A nanobody against a putative HD phosphohydrolase

The starting design is a nanobody modelled against a putative HD phosphohydrolase from Cocleimonas, with all three CDR loops touching the target. Every structure and binding effect described here is computed, not measured.

Target: MRKISELQAFYTPDNQNKYNEALSQLQHAVQVAKLAEQNFATDAQIAACLLHDIGHLIFDTDLTLEDRDDVHEVHGAIILSQFFGPEVFQPVRYHVEAKRYLCTIDSHYYNDLSPTSKQSLKLQGGRYQNTQQIKAFENKPYFKEAVQLSRFDDCGKTSENSNADFDHYLPLLNSLHAYAS

Starting nanobody: QVQLVESGGGLVQPGGSLRLSCAASGFTISNYRMAWFRQAPGKEREGVSWLRVRLDRTTYVDSVKDRFTISRHNANNTVYLQMNMLKPEDTAIYYCAAVEQSVFVINIEDLAYWGQGTQVTVSS

Backbone model:
């Protein structure tokens, strides 16, 4: 049986060149999970918020990373599917599509995105072009959860000076892992 | 059938304390998210405190943090809200609410079950 400590290890790399990115990602992960927790989210949604960007932490998997599919949400969902059910990994899988969706239906959401997020949106295809694309996304499994995840993700981008504490979430993650088994 | 029954409200002076109870029937609270909400006259209902019973995790709105404590007693299937250092602005009808642990909720007003409320009045 795979252990939750294997997930935690993604956030504590030994590689000095990756240390600052991993620390920044952990701080973001905890901030997004706290927002979900403060907003009455399910345990699965809190876990999805915590772990949604784990695909960015696949360091040194290939020297030609730009020649591979760099869709972090797909890679992250594949990792998470080994530990959790679809209530955790499906919102993660679709959270990038959910950002495009939100930018299409909510101009305030788009206007409030960071410059980095707007650049990522552009590279990911931008806003949807028509009603058929919008409806197709709305029919995805866990559509509402993916949209909520993207809203928390954006709110959690404000910087916060705190010690990020993955251990705070271990009981929640272990409970979800045992249920899925 | 599912019921939530609040009790323990009343009139109290500023600085005083009250303990609210929410007795649940028709389900076992151990698999639920339990919550206290309040509604002051002329205002929208707002969340006060949450308890994820399975993991014993609590959350509080900033205005009541360190003054209010949510807790439970699984054997009587009851959730409590201990309210200390009460202020006039805590005056409201307090509601107990519940939703199953795994049920997705976008709006907290769409929680599955609500009690009828208990009045708390803080005045001289």
């Amino acid at each position: 049986m795979r252990k939750i400590s294997e997930l935690q290890a993604f956030y504590t790399p030994d590689n000095q060149n990756k240390y600052n990115e991993a620390l920044s990602q952990l701080q973001h992960a905890v901030q997004v999970a706290k927002l979900a927790e403060q907003n009455f989210a399910t345990d699965a949604q809190i876990a999805a918020c915590l772990l949604h960007d784990i695909g960015h932490l696949i360091f040194d998997t290939d020297l030609t990373l730009e020649d591979r599919d760099d869709v972090h949400e797909v890679h992250g969902a594949i990792i998470l599917s080994q530990f959790f059910g679809p209530e955790v990994f499906q919102p993660v899988r679709y959270h990038v599509e959910a950002k495009r969706y939100l930018c299409t239906i909510d101009s305030h959401y788009y206007n409030d995105l960071s410059p980095t997020s707007k650049q990522s949106l552009k590279l990911q295809g931008g806003r949807y072009q028509n009603t058929q694309q919008i409806k197709a996304f709305e029919n995805k499994p866990y559509f509402k959860e993916a949209v909520q995840l993207s809203r928390f993700d954006d709110c959690g981008k404000t910087s916060e000076n705190s010690n990020a504490d993955f251990d705070h979430y271990l009981p929640l993650l272990n409970s979800l892992h045992a249920y899925a088994s | 059938q599912v019921q939530l029954v609040e009790s323990g409200g009343g009139l109290v002076q500023p600085g005083g304390s009250l303990r609210l109870s929410c007795a649940a029937s028709g389900f076992t609270i151990s698999n639920y998210r339990m919550a206290w909400f309040r509604q002051a006259p002329g205002k929208e209902r707002e969340g006060v405190s949450w308890l994820r019973v399975r993991l014993d995790r609590t959350t509080y709105v900033d205005s009541v943090k360190d003054r209010f404590t949510i807790s439970r007693h699984n054997a009587n299937n009851t959730v409590y809200l201990q309210m200390n250092m009460l202020k006039p602005e805590d005056t409201a009808i307090y509601y107990c609410a519940a939703v199953e642990q795994s049920v997705f909720v976008i709006n907290i007003e769409d929680l599955a079950y609500w009690g009828q409320g208990t009045q708390v009045t803080v005045s001289s």

Residues are numbered sequentially along each chain, not by an antibody scheme. Binder side chains gather around the target's loop residue Phe40, while CDR2 reaches the target's Glu37, His168 and Leu172, and CDR3 meets the helix bearing Lys144, Glu145 and Gln148. Each variant is compared with its parent, the best design so far.

The binder's CDR3 residue Gln101 hydrogen-bonds to the target's Asp43. Does Gln101Met show enhanced predicted affinity? No, diminished. Methionine only grazes the target's Thr42 and Asp43, and its inability to donate that hydrogen bond probably explains the loss.

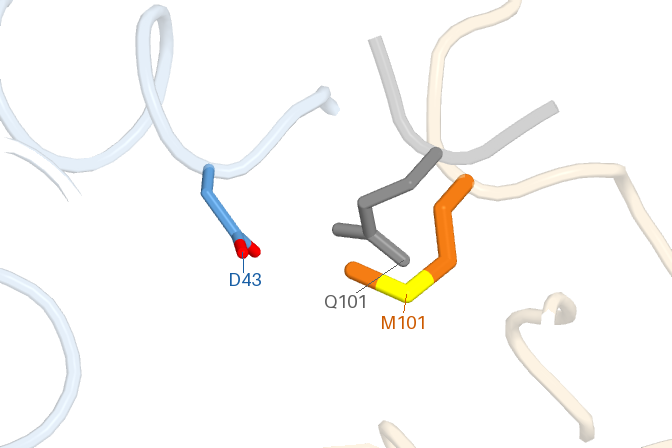
Gln101Met near Asp43, with the old side chain gray, the new one orange and target residues blue. Only one of the repeated predictions is pictured each time, with dashes for its possible hydrogen bonds; the text counts only contacts that most of the models share.

Leu111, in the binder's CDR3, rests against the target's Phe40. If the parent acquires Leu111Val, which way would predicted binding move? Sharply downward. No reliable pose emerges, perhaps because the shorter, beta-branched valine fits poorly against the ring.

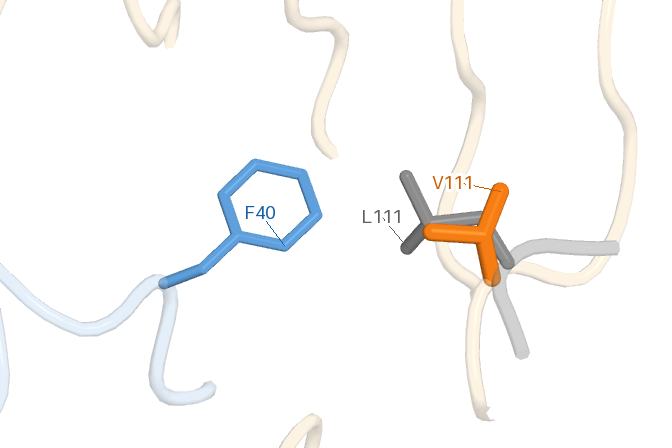
Leu111Val beside the target's Phe40.

In CDR2, the binder's Leu55 contacts the target's Leu172. Is Leu55Pro predicted to bind more tightly or more loosely? Much more loosely. Proline just brushes the target's Ser175, and the binder's Arg57 leaves target His168 while gaining a salt bridge to target Asp43. Proline's constrained backbone may reshape the loop.

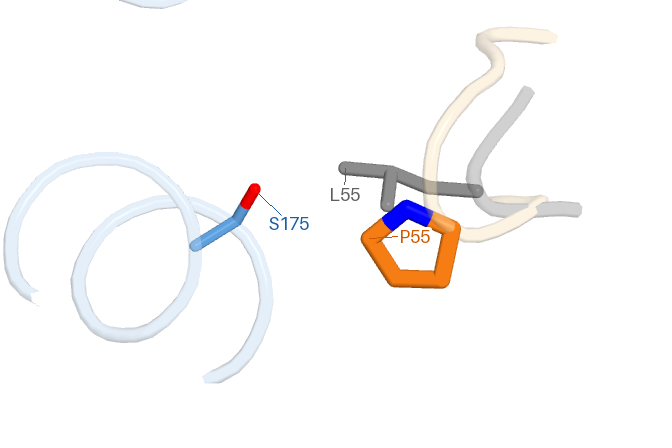
Leu55Pro near the target's Ser175, with the old binder laid onto the new pose.

The binder's Arg33, in CDR1, hydrogen-bonds to the backbone of target Phe40 and lies against Phe40 and Thr42; its Val99, in CDR3, also touches Phe40. Do Arg33Tyr and Val99Leu together enhance computed affinity? No, it is greatly diminished, and the pose is uncertain. Lost hydrogen bonding or crowding could be responsible, but neither substitution can be singled out.

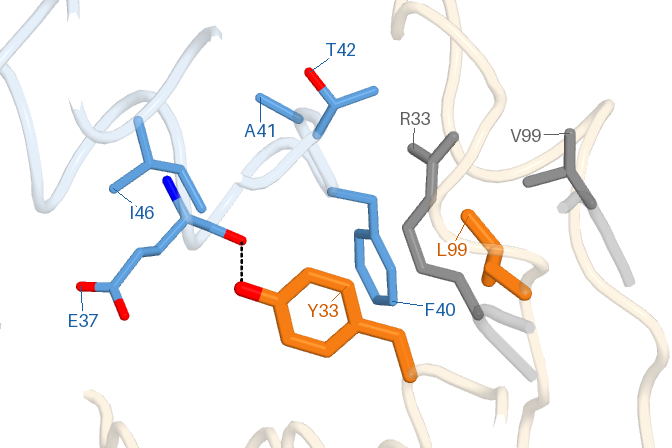
Arg33Tyr and Val99Leu with the target's Glu37, Phe40, Ala41, Thr42 and Ile46.

Within CDR3, the binder's Ile106 leans on target Lys144, and Leu111 on target Phe40. Where would Ile106Leu with Leu111Phe send modelled binding? Steeply downward, with no dependable pose. A second ring may crowd Phe40, though either substitution could be at fault.

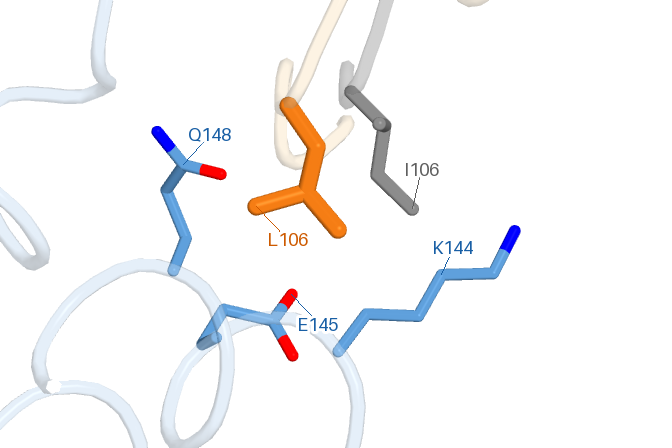
Ile106Leu with the target's Lys144, Glu145 and Gln148.

Also in CDR3, the binder's Val103 grazes target Thr42, while Asn107 has no lasting target contact. Is the variant with Val103Thr and Asn107Ser a tighter or looser binder? Tighter, by prediction, and it becomes the parent. Neither position gains a contact, but the backbone of binder Val105 now hydrogen-bonds to target Gln148. That bond also appears with Gln101Met and Leu55Pro, so the contacts do not fully explain the gain.

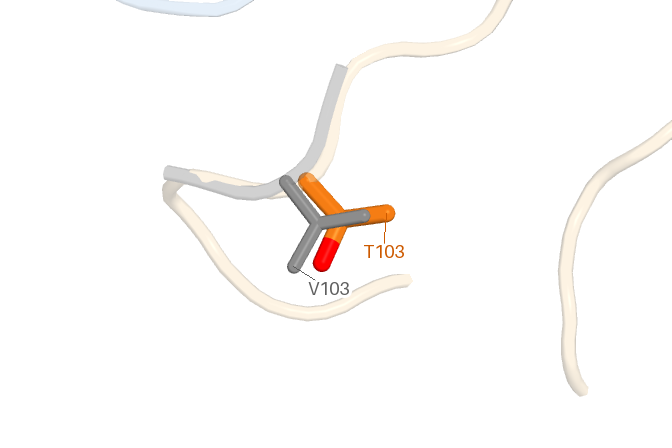
Val103Thr, with no target residue close enough to be drawn.

The binder's Ile106 still lies against the target's Lys144. Does Ile106Glu enhance predicted affinity? Yes, and it is carried forward. Glutamate only skims the target's Gln148. Its charge may suit an exposed spot near Lys144, although no salt bridge is seen.

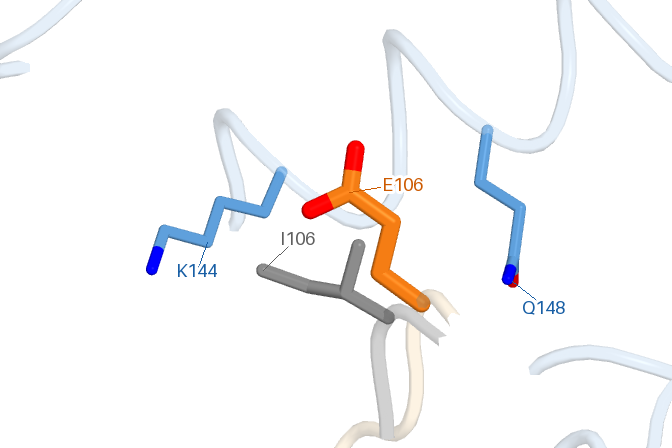
Ile106Glu near the target's Lys144 and Gln148.

The binder's CDR3 residue Phe104 lies across target Lys144, Glu145 and Gln148, and Leu111 meets target Phe40. How would predicted binding shift with Phe104Gly and Leu111Met? Far downward, leaving no trustworthy pose. Glycine removes a broad packing surface and methionine alters another, so their effects cannot be separated.

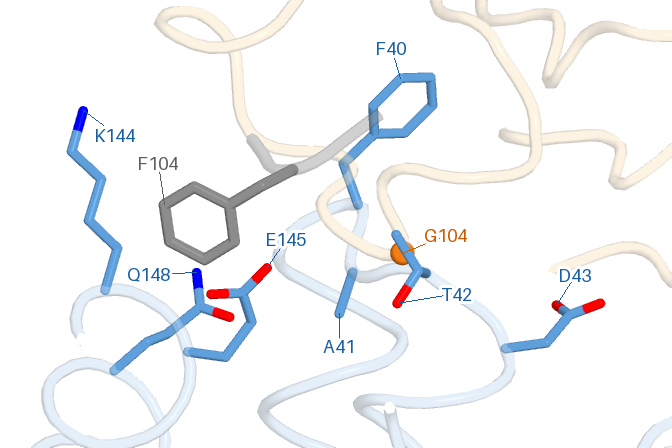
Phe104Gly, laid onto the parent's pose, with the target's Phe40 to Asp43, Lys144, Glu145 and Gln148.

Is the expected binding tighter or looser when Phe104Ser alone replaces the binder's ring on that same helix? Much looser. Serine hydrogen-bonds to the target's Glu145, but this apparently cannot make up for a ring covering the nonpolar stems of long side chains.

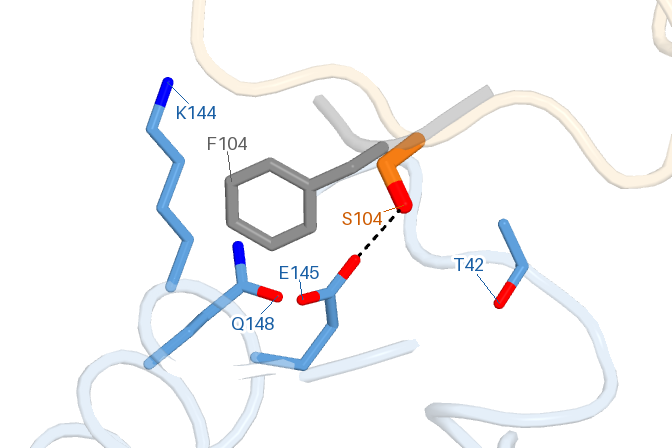
Phe104Ser with the target's Thr42, Lys144, Glu145 and Gln148.

In the parent's CDR2, Arg54 hydrogen-bonds to the target's Ser175. Does Arg54Lys enhance computed affinity? No, it is comparable, and the parent stays. Lysine holds no steady contact, and packing on target Phe40 shifts from the binder's Arg33, Ala35 and Val99 to its framework residue Phe37. The Ser175 bond seems dispensable, at least when the positive charge remains.

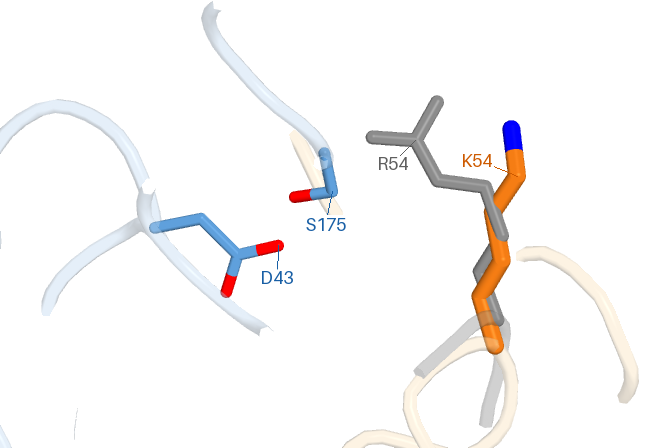
Arg54Lys near the target's Asp43 and Ser175.

The binder's Val105, in CDR3, bonds through its backbone to target Gln148. Which direction would Val105Ala take predicted binding? Upward, and this variant becomes the parent. Alanine keeps the bond and nestles against target Phe40, which gains the binder's Phe37 as a partner while losing Arg33 and Ala35. The binder's Arg52 adds contacts with target Ile46 and the Glu37 backbone, which binder Trp50 releases. The smaller side chain probably allows closer seating.

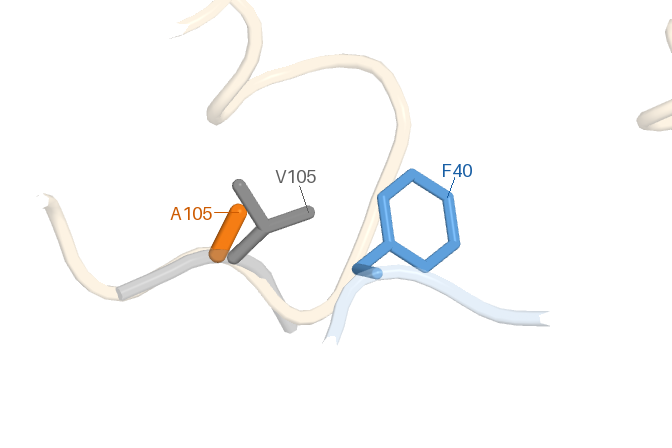
Val105Ala beside the target's Phe40.

The binder's Arg33 now bonds to the backbone of target Phe40 and Ala41. Its CDR2 residue Arg57 forms a salt bridge with target Glu37, hydrogen-bonds to His168 and touches Leu172. Does Arg33Leu with Arg57Ala give a tighter or looser predicted binder? Far looser, with no reliable pose. Neither replacement can make those polar bonds, a likely cause, though each one's share is unknown.

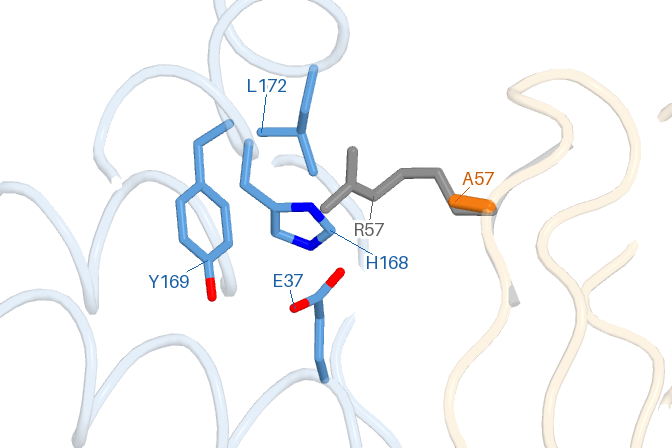
Arg57Ala, laid onto the parent's pose, with the target's Glu37, His168, Tyr169 and Leu172.

The binder's Ala105 touches target Phe40 and bonds to target Gln148. Does Ala105Trp enhance modelled affinity? No, it is much diminished. Tryptophan keeps both contacts and reaches target Asn39, but the contacts that binder Phe37 and Arg52 gained with alanine vanish. Its bulk probably disturbs the closer fit.

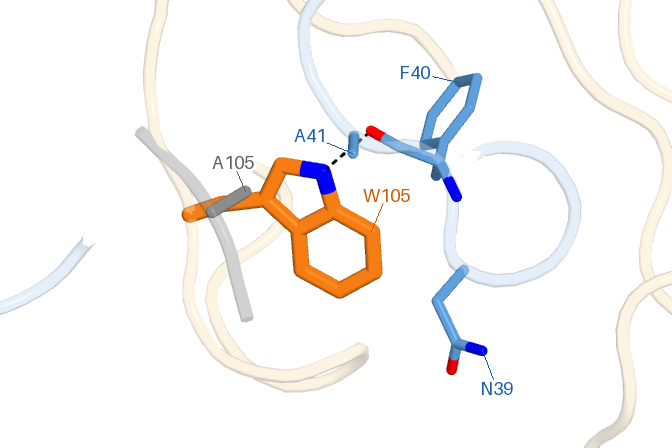
Ala105Trp with the target's Asn39, Phe40 and Ala41.

The parent's Phe104 still covers target Lys144, Glu145 and Gln148. Which way would Phe104Asn move predicted binding? Strongly downward, and the pose is unresolved. Like serine, asparagine presumably offers too little nonpolar surface.

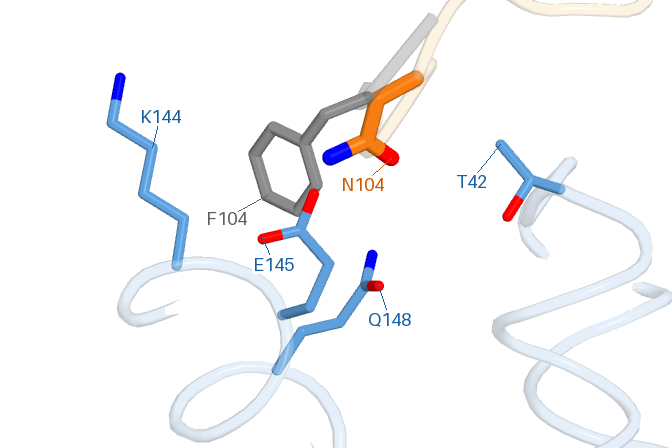
Phe104Asn with the target's Thr42, Lys144, Glu145 and Gln148.

The binder's Glu106 only brushes target Phe40 and Gln148. Is the reversion Glu106Ile predicted to be tighter or looser? Much looser. Isoleucine settles against target Gln148 and Phe152, but the binder's Arg33, Thr59 and Tyr60 lose contacts with target Ala41, Glu37 and Gln38, respectively. The new packing may pull the nanobody out of position.

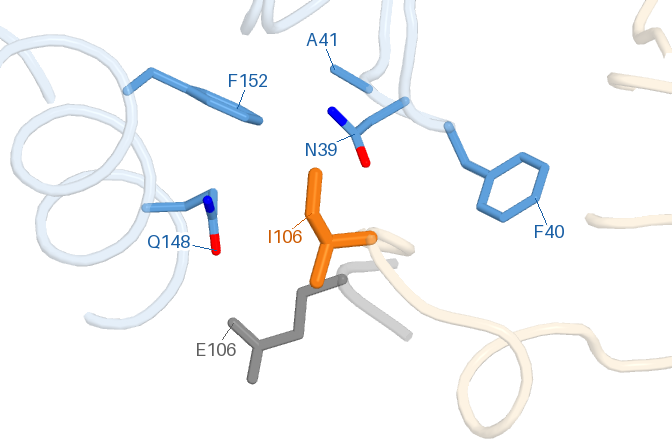
Glu106Ile with the target's Asn39, Phe40, Ala41, Gln148 and Phe152.

The best design overall carries Val103Thr, Val105Ala, Ile106Glu and Asn107Ser. It is predicted to bind far better than the start, and its modelled interface is confident.

Final nanobody: QVQLVESGGGLVQPGGSLRLSCAASGFTISNYRMAWFRQAPGKEREGVSWLRVRLDRTTYVDSVKDRFTISRHNANNTVYLQMNMLKPEDTAIYYCAAVEQSTFAESIEDLAYWGQGTQVTVSS

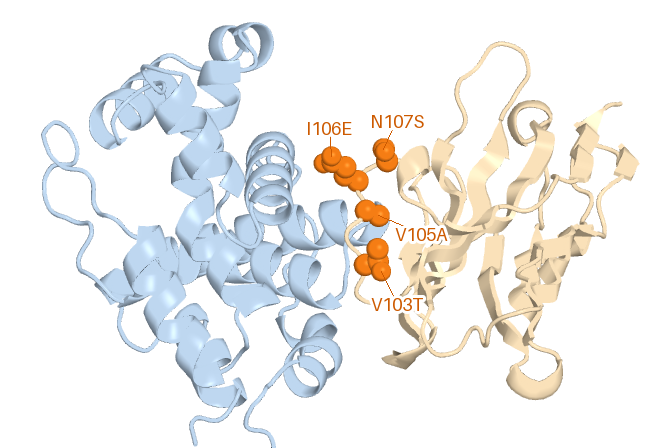
The final complex, target pale blue and binder pale orange, with side chains that differ from the start as orange spheres.

What does this target want from a binder? The predictions favor a nonpolar pocket for its Phe40, lined by the binder's Phe37, Trp50, Ala105, Ile108 and Leu111, and the binder's Phe104 laid across target Lys144, Glu145 and Gln148. Around these, the binder's Arg33 and Arg52 bond to the target's loop backbone, while Arg57 engages target Glu37 and His168, though no variant tests these arginines singly.

On the binder, the predictions also favor a small residue at 105, glutamate over isoleucine at 106, glutamine over methionine at 101, and threonine at 103 paired with serine at 107. Position 54 accepts arginine or lysine. They argue against proline at 55, valine at 111, small polar residues at 104 and bulk at 105, even where the replacement makes a new contact.